The target is an HTH deoR-type domain-containing protein.

Target sequence: MDSNHFFQLTLGVYRVTELFPKGEPLKLKIREKALEILSDLVLASPNPGVKRLEDAAPAINKNIKIIADFFDLAQSQKWIDSRNFLVLKREYNKIKQNIETELGGIGYRQDSKVKDGDPSEISSNQLFPRQKRIIDILKQNGGAQAGEILKSFEKLSKRTLRRDLGRLVREGMIERVGRCNKVFYKLPTLS

Starting minibinder: SEKAFREHQLRAIVRINRGRVRRARRALERAGSEDAREDYEDKVEIYQDAKRLARDEYRKLRAQ

Folding the sequences together gives this model.
């Protein structure tokens, strides 16, 4: 991904919002959101490792939705030609799609359905080796805290493990149980 | 100009991430679990990196 493209898109946001009525608060809200997105994209780009992009992607996706909502609100005011917002929304959507493609793994195909209910039927073709080992550990122990899981890995950072655990929870492959300082992870129950 | 705007964007990135570091540190002080403390420690490190990268790029532009 070319970071100059991200800077040019942000310049486009400034050019469009400069056409807003004098003193319009939405101008500043849009510009601040665009700069937040730019910051996260630049962080993910200089050495675009999948890890940096995975860390930034949730914030980027959330903020792209928010700025698109702001564009829709501005468009409804009819201050300027609506094609300006169409172009900007399209460029931000391209970025969102590129992130999904670069993070695209075996586990998120177009049909991205995992068979319900039975953790023992989780396809190994859709799991990375580290994620499979996490699930095996939880099968053996009936549940574990992140620190306990980390002990089974020699060179894994806590941050990487938590990101893996978070992804497994979002995909429904494990459950996060407890609150505050008593969080642990276990395989889902069938009922 | 594009250079001046790029410098503005880079200064804004530094400002945004300085605020993010400050907020993450306050959240770290309030964290009720070891997992939450470690998560906020990771966020501080990430936001400090974003600040450093933007500052370095800004210096390169000024040197031209």
């Amino acid at each position: 991904m070319d970071s100059n493209h991200f800077f040019q898109l942000t310049l486009g946001v400034y050019r469009v919002t400069e056409l807003f009525p004098k003193g319009e608060p939405l101008k500043l809200k849009i510009r601040e959101k665009a700069l937040e997105i730019l910051s996260d994209l630049v962080l993910a780009s200089p050495n675009p490792g999948v890890k940096r992009l995975e860390d930034a992607a949730p914030a980027i996706n959330k903020n792209i939705k928010i700025i698109a909502d702001f564009f829709d609100l501005a468009q409804s005011q009819k201050w300027i030609d609506s094609r300006n917002f169409l172009v900007l929304k399209r460029e931000y959507n391209k970025i969102k799609q590129n992130i999904e493609t670069e993070l695209g793994g075996i586990g998120y195909r177009q049909d991205s359905k995992v068979k319900d209910g039975d953790p023992s039927e989780i396809s190994s073709n859709q799991l990375f080796p580290r994620q499979k080992r996490i699930i095996d550990i939880l099968k053996q122990n009936g549940g574990a805290q992140a620190g306990e899981i980390l002990k089974s890995f020699e060179k894994l950072s806590k941050r990487t493990l938590r990101r893996d655990l978070g992804r497994l929870v979002r995909e429904g492959m494990i459950e996060r149980v407890g609150r505050c300082n008593k969080v642990f992870y276990k395989l889902p129950t069938l009922s | 100009s594009e250079k001046a705007f790029r410098e503005h964007q880079l200064r804004a990135i530094v400002r945004i991430n300085r605020g993010r570091v400050r907020r993450a540190r306050r959240a770290l002080e309030r964290a009720g679990s070891e997992d939450a403390r470690e998560d906020y420690e990771d966020k501080v490190e990430i936001y400090q990196d974003a600040k450093r990268l933007a500052r370095d790029e800004y210096r390169k532009l000024r040197a031209q």

Every structure and binding outcome here was predicted by computation, not measured.

## Trial 1: R6Q and S33D

The binder mutations R6Q and S33D together underperformed in silico, so the starting design remained the baseline. On helix 1, glutamine kept arginine's packing against target F7 but lost its hydrogen bond to target N4. In the binder's loop, aspartate only grazed target N181, where serine had packed. Either loss could have mattered.

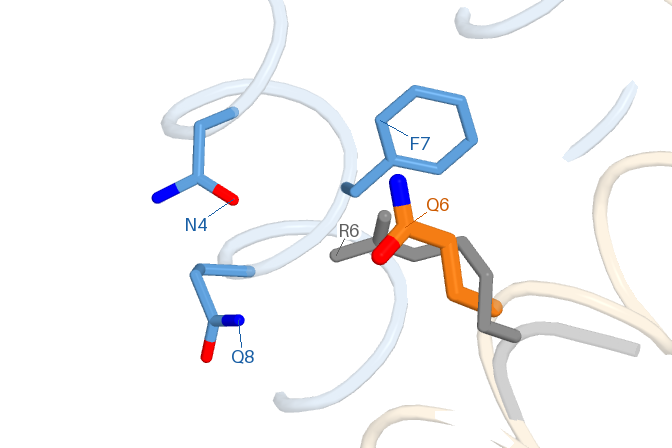
R6Q, with the old side chain in gray, the new one in orange and target residues N4, F7 and Q8 in blue. The close-ups each come from a single predicted structure, whose polar contacts are dashed; a bond that most other predictions lack is treated as absent in the text.

## Trial 2: D49N

D49N, on the binder's helix 2, was expected to reduce affinity and was dropped. Aspartate had formed a salt bridge with target R52, whereas neutral asparagine just brushed target G49, and the pose shifted. The charge pair may have helped hold this design in place.

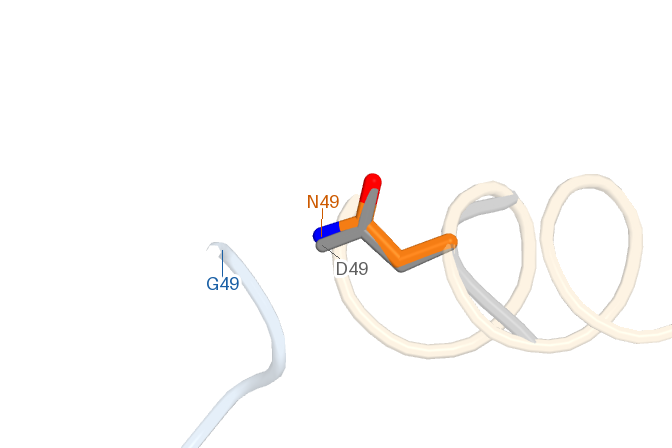
D49N near target G49, with the old binder overlaid on the new pose.

## Trial 3: L10F and R15M

Pairing L10F with R15M on helix 1 was disfavored by the calculation. Phenylalanine rested against target F7, as leucine had. Methionine, however, gave up arginine's salt bridge to target E32 and found no lasting partner, which seems the likelier cost. Neither mutation was kept.

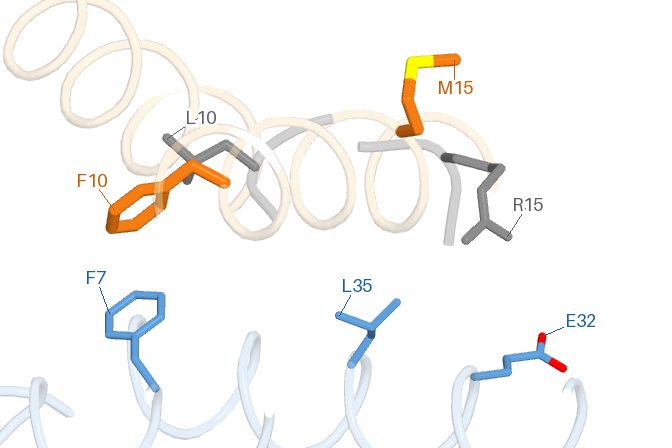
L10F and R15M with target F7, E32 and L35.

## Trial 4: I46L and L53Y

With I46L and L53Y on helix 2, the design outperformed the start in silico and became the baseline. Leucine retained isoleucine's contact with target L43 and also reached target D55. At binder position 53, previously without a steady partner, the larger tyrosine settled against target V42. Wider coverage of this hydrophobic patch plausibly helped, though neither mutation was tested alone.

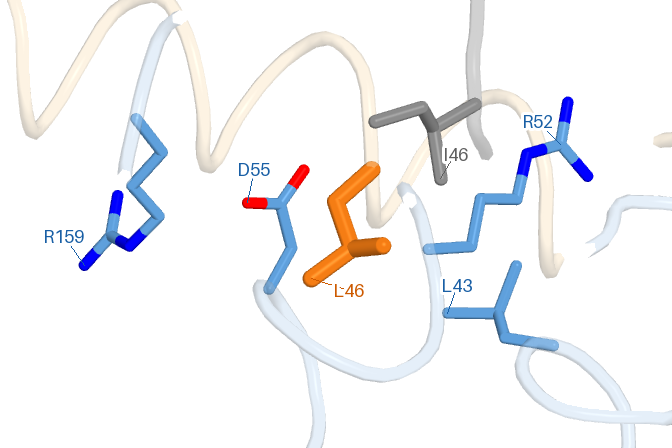
I46L among target L43, R52, D55 and R159.

## Trial 5: Q9N and Y53R

Q9N and Y53R were expected to hurt badly, and both were discarded. Binder Q9 had hydrogen-bonded to the backbone of target F7 and packed against target F7 and L38, while binder Y53 had covered target V42. The mutant could not be placed on the target with confidence, leaving no reliable new contacts to interpret.

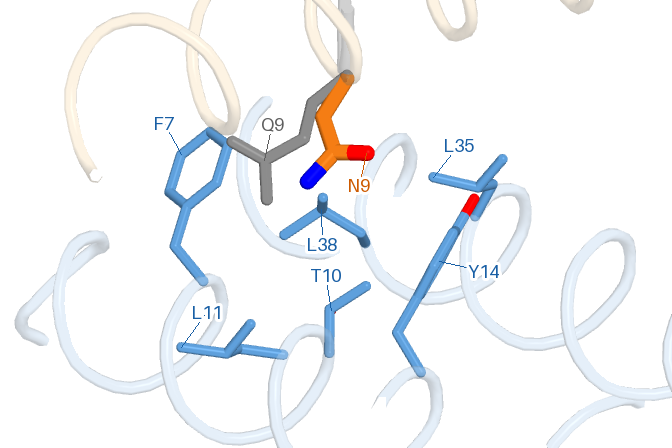
Q9N with target F7, T10, L11, Y14, L35 and L38.

## Trial 6: Q9A

Q9A alone was expected to enhance affinity, and it joined the baseline. Alanine still touched target F7, but gave up glutamine's hydrogen bond and its contact with target L38. Elsewhere, binder E38 gained a backbone hydrogen bond to target R162. A small, helix-friendly side chain may suit this largely nonpolar spot better than an amide, which is costly to bury.

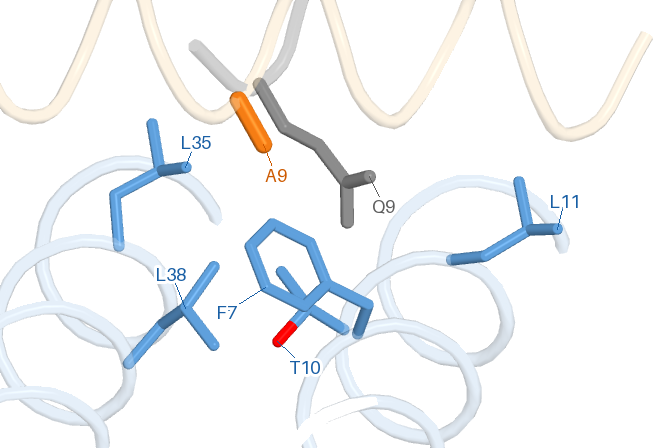
Q9A with target F7, T10, L11, L35 and L38.

## Trial 7: R6T and R15L

The combination of R6T and R15L underperformed in silico and was set aside. Threonine preserved the packing on target F7, but leucine could not replace arginine's salt bridge to target E32. Binder D39 also lost its bridge to target R162. As in trial 3, removing the charge at binder position 15 was a plausible cause.

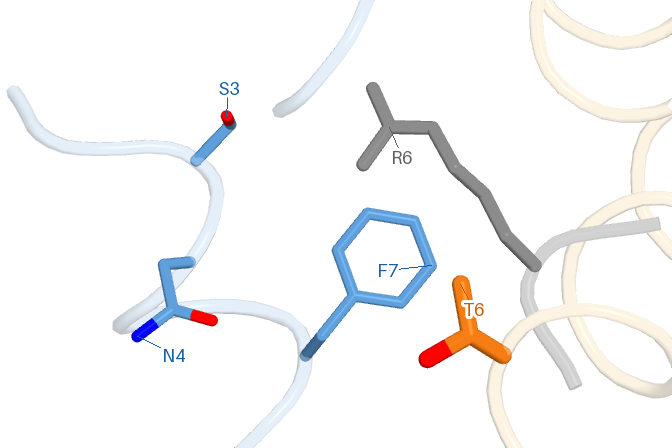
R6T beside target S3, N4 and F7.

## Trial 8: R6M and R15D

R6M and R15D, at the same positions, were disfavored by the calculation, so the baseline stood. Methionine maintained contact with target F7. Aspartate, which shares the negative charge of target E32, made no stable contact. This strengthened the case for binder R15, although it was never mutated alone.

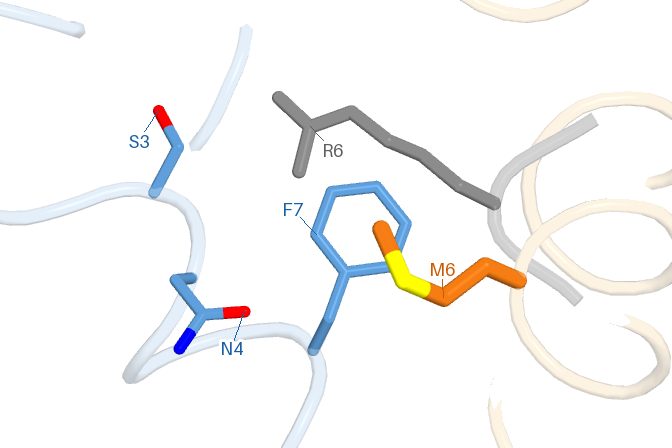
R6M beside target S3, N4 and F7.

## Trial 9: I16F and D42F

Introducing I16F and D42F was expected to reduce affinity sharply, and neither was retained. On helix 1, isoleucine had lain against target E32, L35 and E36; phenylalanine reached only the last, and neighboring binder R15 lost its salt bridge. On helix 2, aspartate had packed against target K158, hydrogen-bonded to the backbone of target R159 and paired with target R162. Its replacement traded all that for contact with target D55. Either bulky ring could have disrupted the fit.

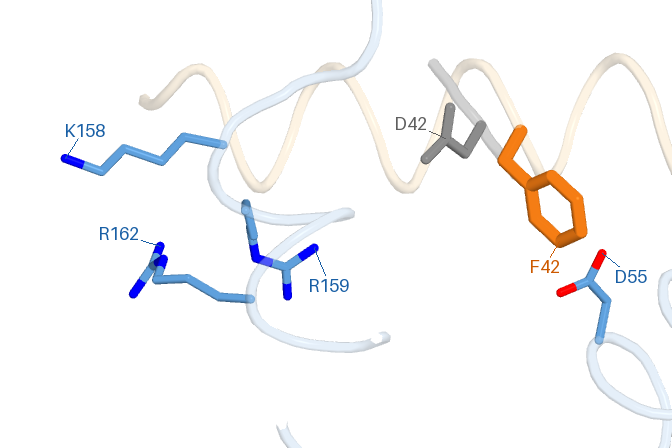
D42F with target D55, K158, R159 and R162.

## Trial 10: S33T

The loop mutation S33T came out about even in the calculation and was not adopted. Neither serine nor threonine held a steady target contact in this baseline, which probably explains the tolerance. The salt bridge from binder D39 to target R162 disappeared without evident cost.

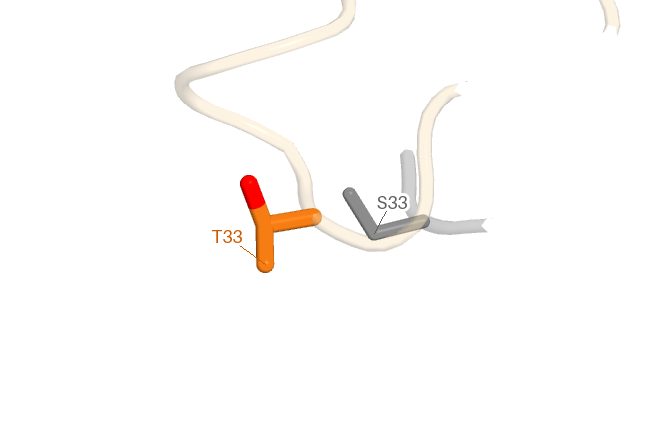
S33T, with no target residue close enough to draw.

## Trial 11: F5H and D42G

Together, F5H and D42G were expected to hurt, leaving the baseline unchanged. On helix 1, histidine kept phenylalanine's contacts with target T10, L11 and Y14 and added a hydrogen bond to the target's L11 backbone. Glycine abandoned aspartate's contacts with the target's basic patch of K158, R159 and R162. That loss, glycine's tendency to loosen helices or histidine's greater polarity could each have contributed.

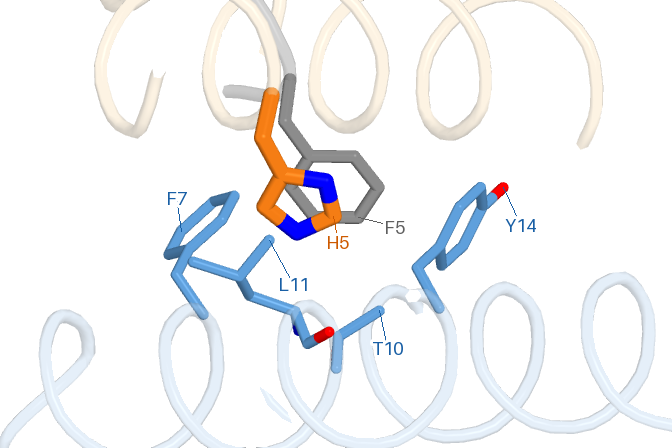
F5H with target F7, T10, L11 and Y14.

## Trial 12: R6K and E38K

R6K with E38K made little difference in silico, and the pair was not carried forward. Lysine at binder position 6 leaned on target F7 just as arginine had. The charge reversal on helix 2 removed glutamate's contacts with target R162, and binder D39 and D42 lost their salt bridges to it too. Those bridges therefore looked dispensable here.

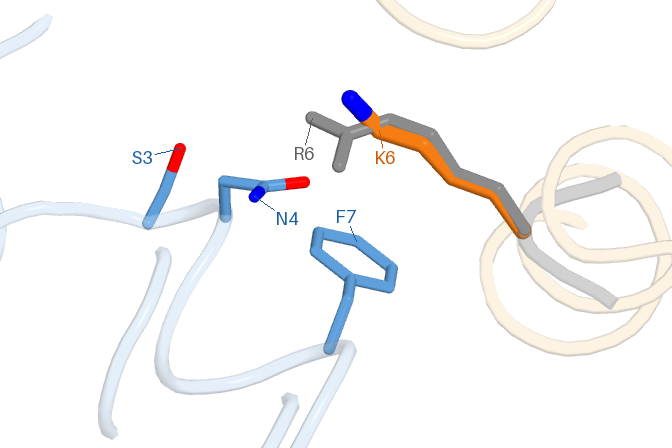
R6K beside target S3, N4 and F7.

## Trial 13: L10I and D49R

L10I and D49R left predicted affinity about the same, so the baseline held. Isoleucine took over leucine's packing against target F7, and arginine merely skimmed target V50. Unlike in trial 2, binder D49 had no steady contact to lose, which may be why replacing it was tolerated.

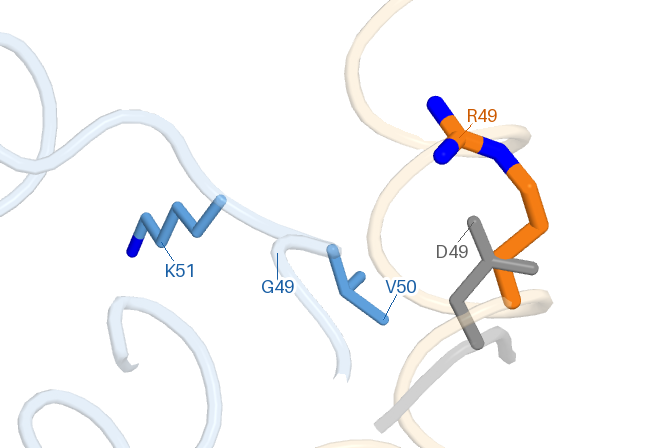
D49R near target G49, V50 and K51.

## Trial 14: A12E and V21A

A12E and V21A, both on helix 1, were favored by the calculation and entered the baseline. Glutamate kept alanine's contact with target L35 but sat near the like charge of target E32, while binder position 21 had no steady partner before or after. Binder L46 exchanged target L43 for V50, and binder Y53 exchanged target V42 for P48. The same rearrangement brought no gain in trial 13, so the contacts do not explain this result.

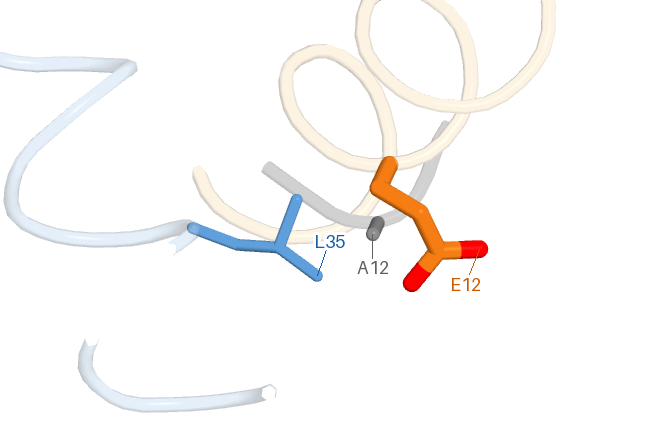
A12E beside target L35.

## Trial 15: E41R and A50G

Adding E41R and A50G to helix 2 was expected to help, and both were kept. Neither glutamate nor arginine at binder position 41 engaged the target consistently. Alanine had packed against target L43, whereas glycine only lightly touched target L43 and V50. With no firm contact gained, the reason for the benefit remained unclear.

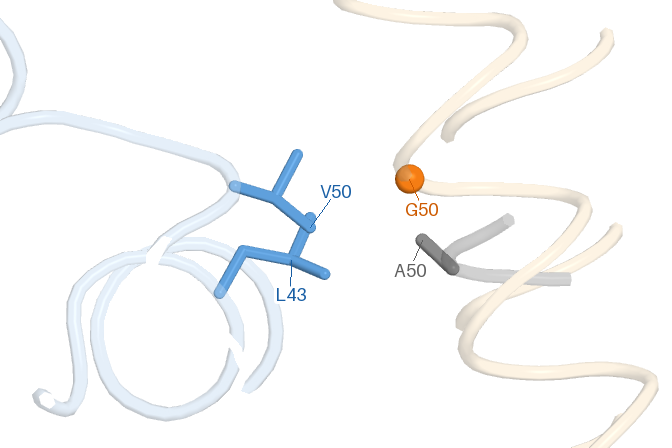
A50G near target L43 and V50.

## The final design

The best design came from trial 15 and far outperformed the start in silico, with a confidently predicted interface. It carried Q9A, A12E, V21A, E41R, I46L, A50G and L53Y.

Final sequence: SEKAFREHALREIVRINRGRARRARRALERAGSEDAREDYRDKVELYQDGKRYARDEYRKLRAQ

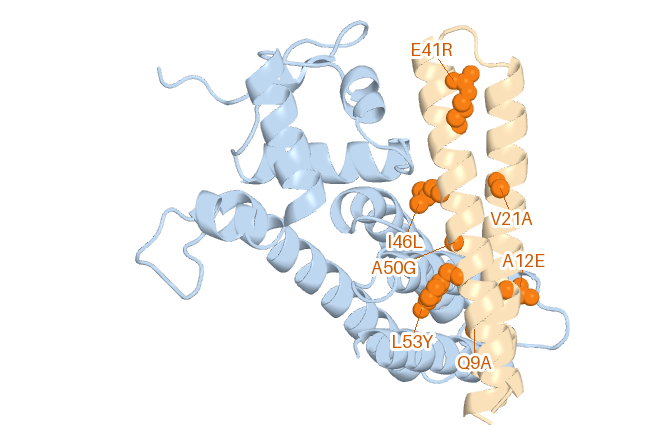
The final complex, with the target in pale blue, the binder in pale orange and side chains that differ from the start as orange spheres.

## What this target wants

The predictions favor a largely nonpolar face on the binder's helix 1: aromatic F5 against target T10, L11 and Y14, small A9 and hydrophobic L10 against target F7, and aliphatic I13 and I16 along target L35 to S39. Polar contacts surround that face. Binder R15, paired with target E32, has the most support, since every design replacing it underperformed. Binder E2, H8, N17 and R20 meet target Q8, Y14, S39 and D40, respectively, but were never varied.

On helix 2, the predictions favor binder L46 and Y53 together, packing around target L43, P48 and V50, with a compact, acidic D42 facing the target's basic patch, although salt bridges to target R162 did not appear essential.

The calculations argue against removing the charge of binder R15, placing phenylalanines at both binder positions 16 and 42, pairing F5H with D42G, or combining Q9N with Y53R. Each warning comes from double mutations, so blame for any single side chain remains an inference.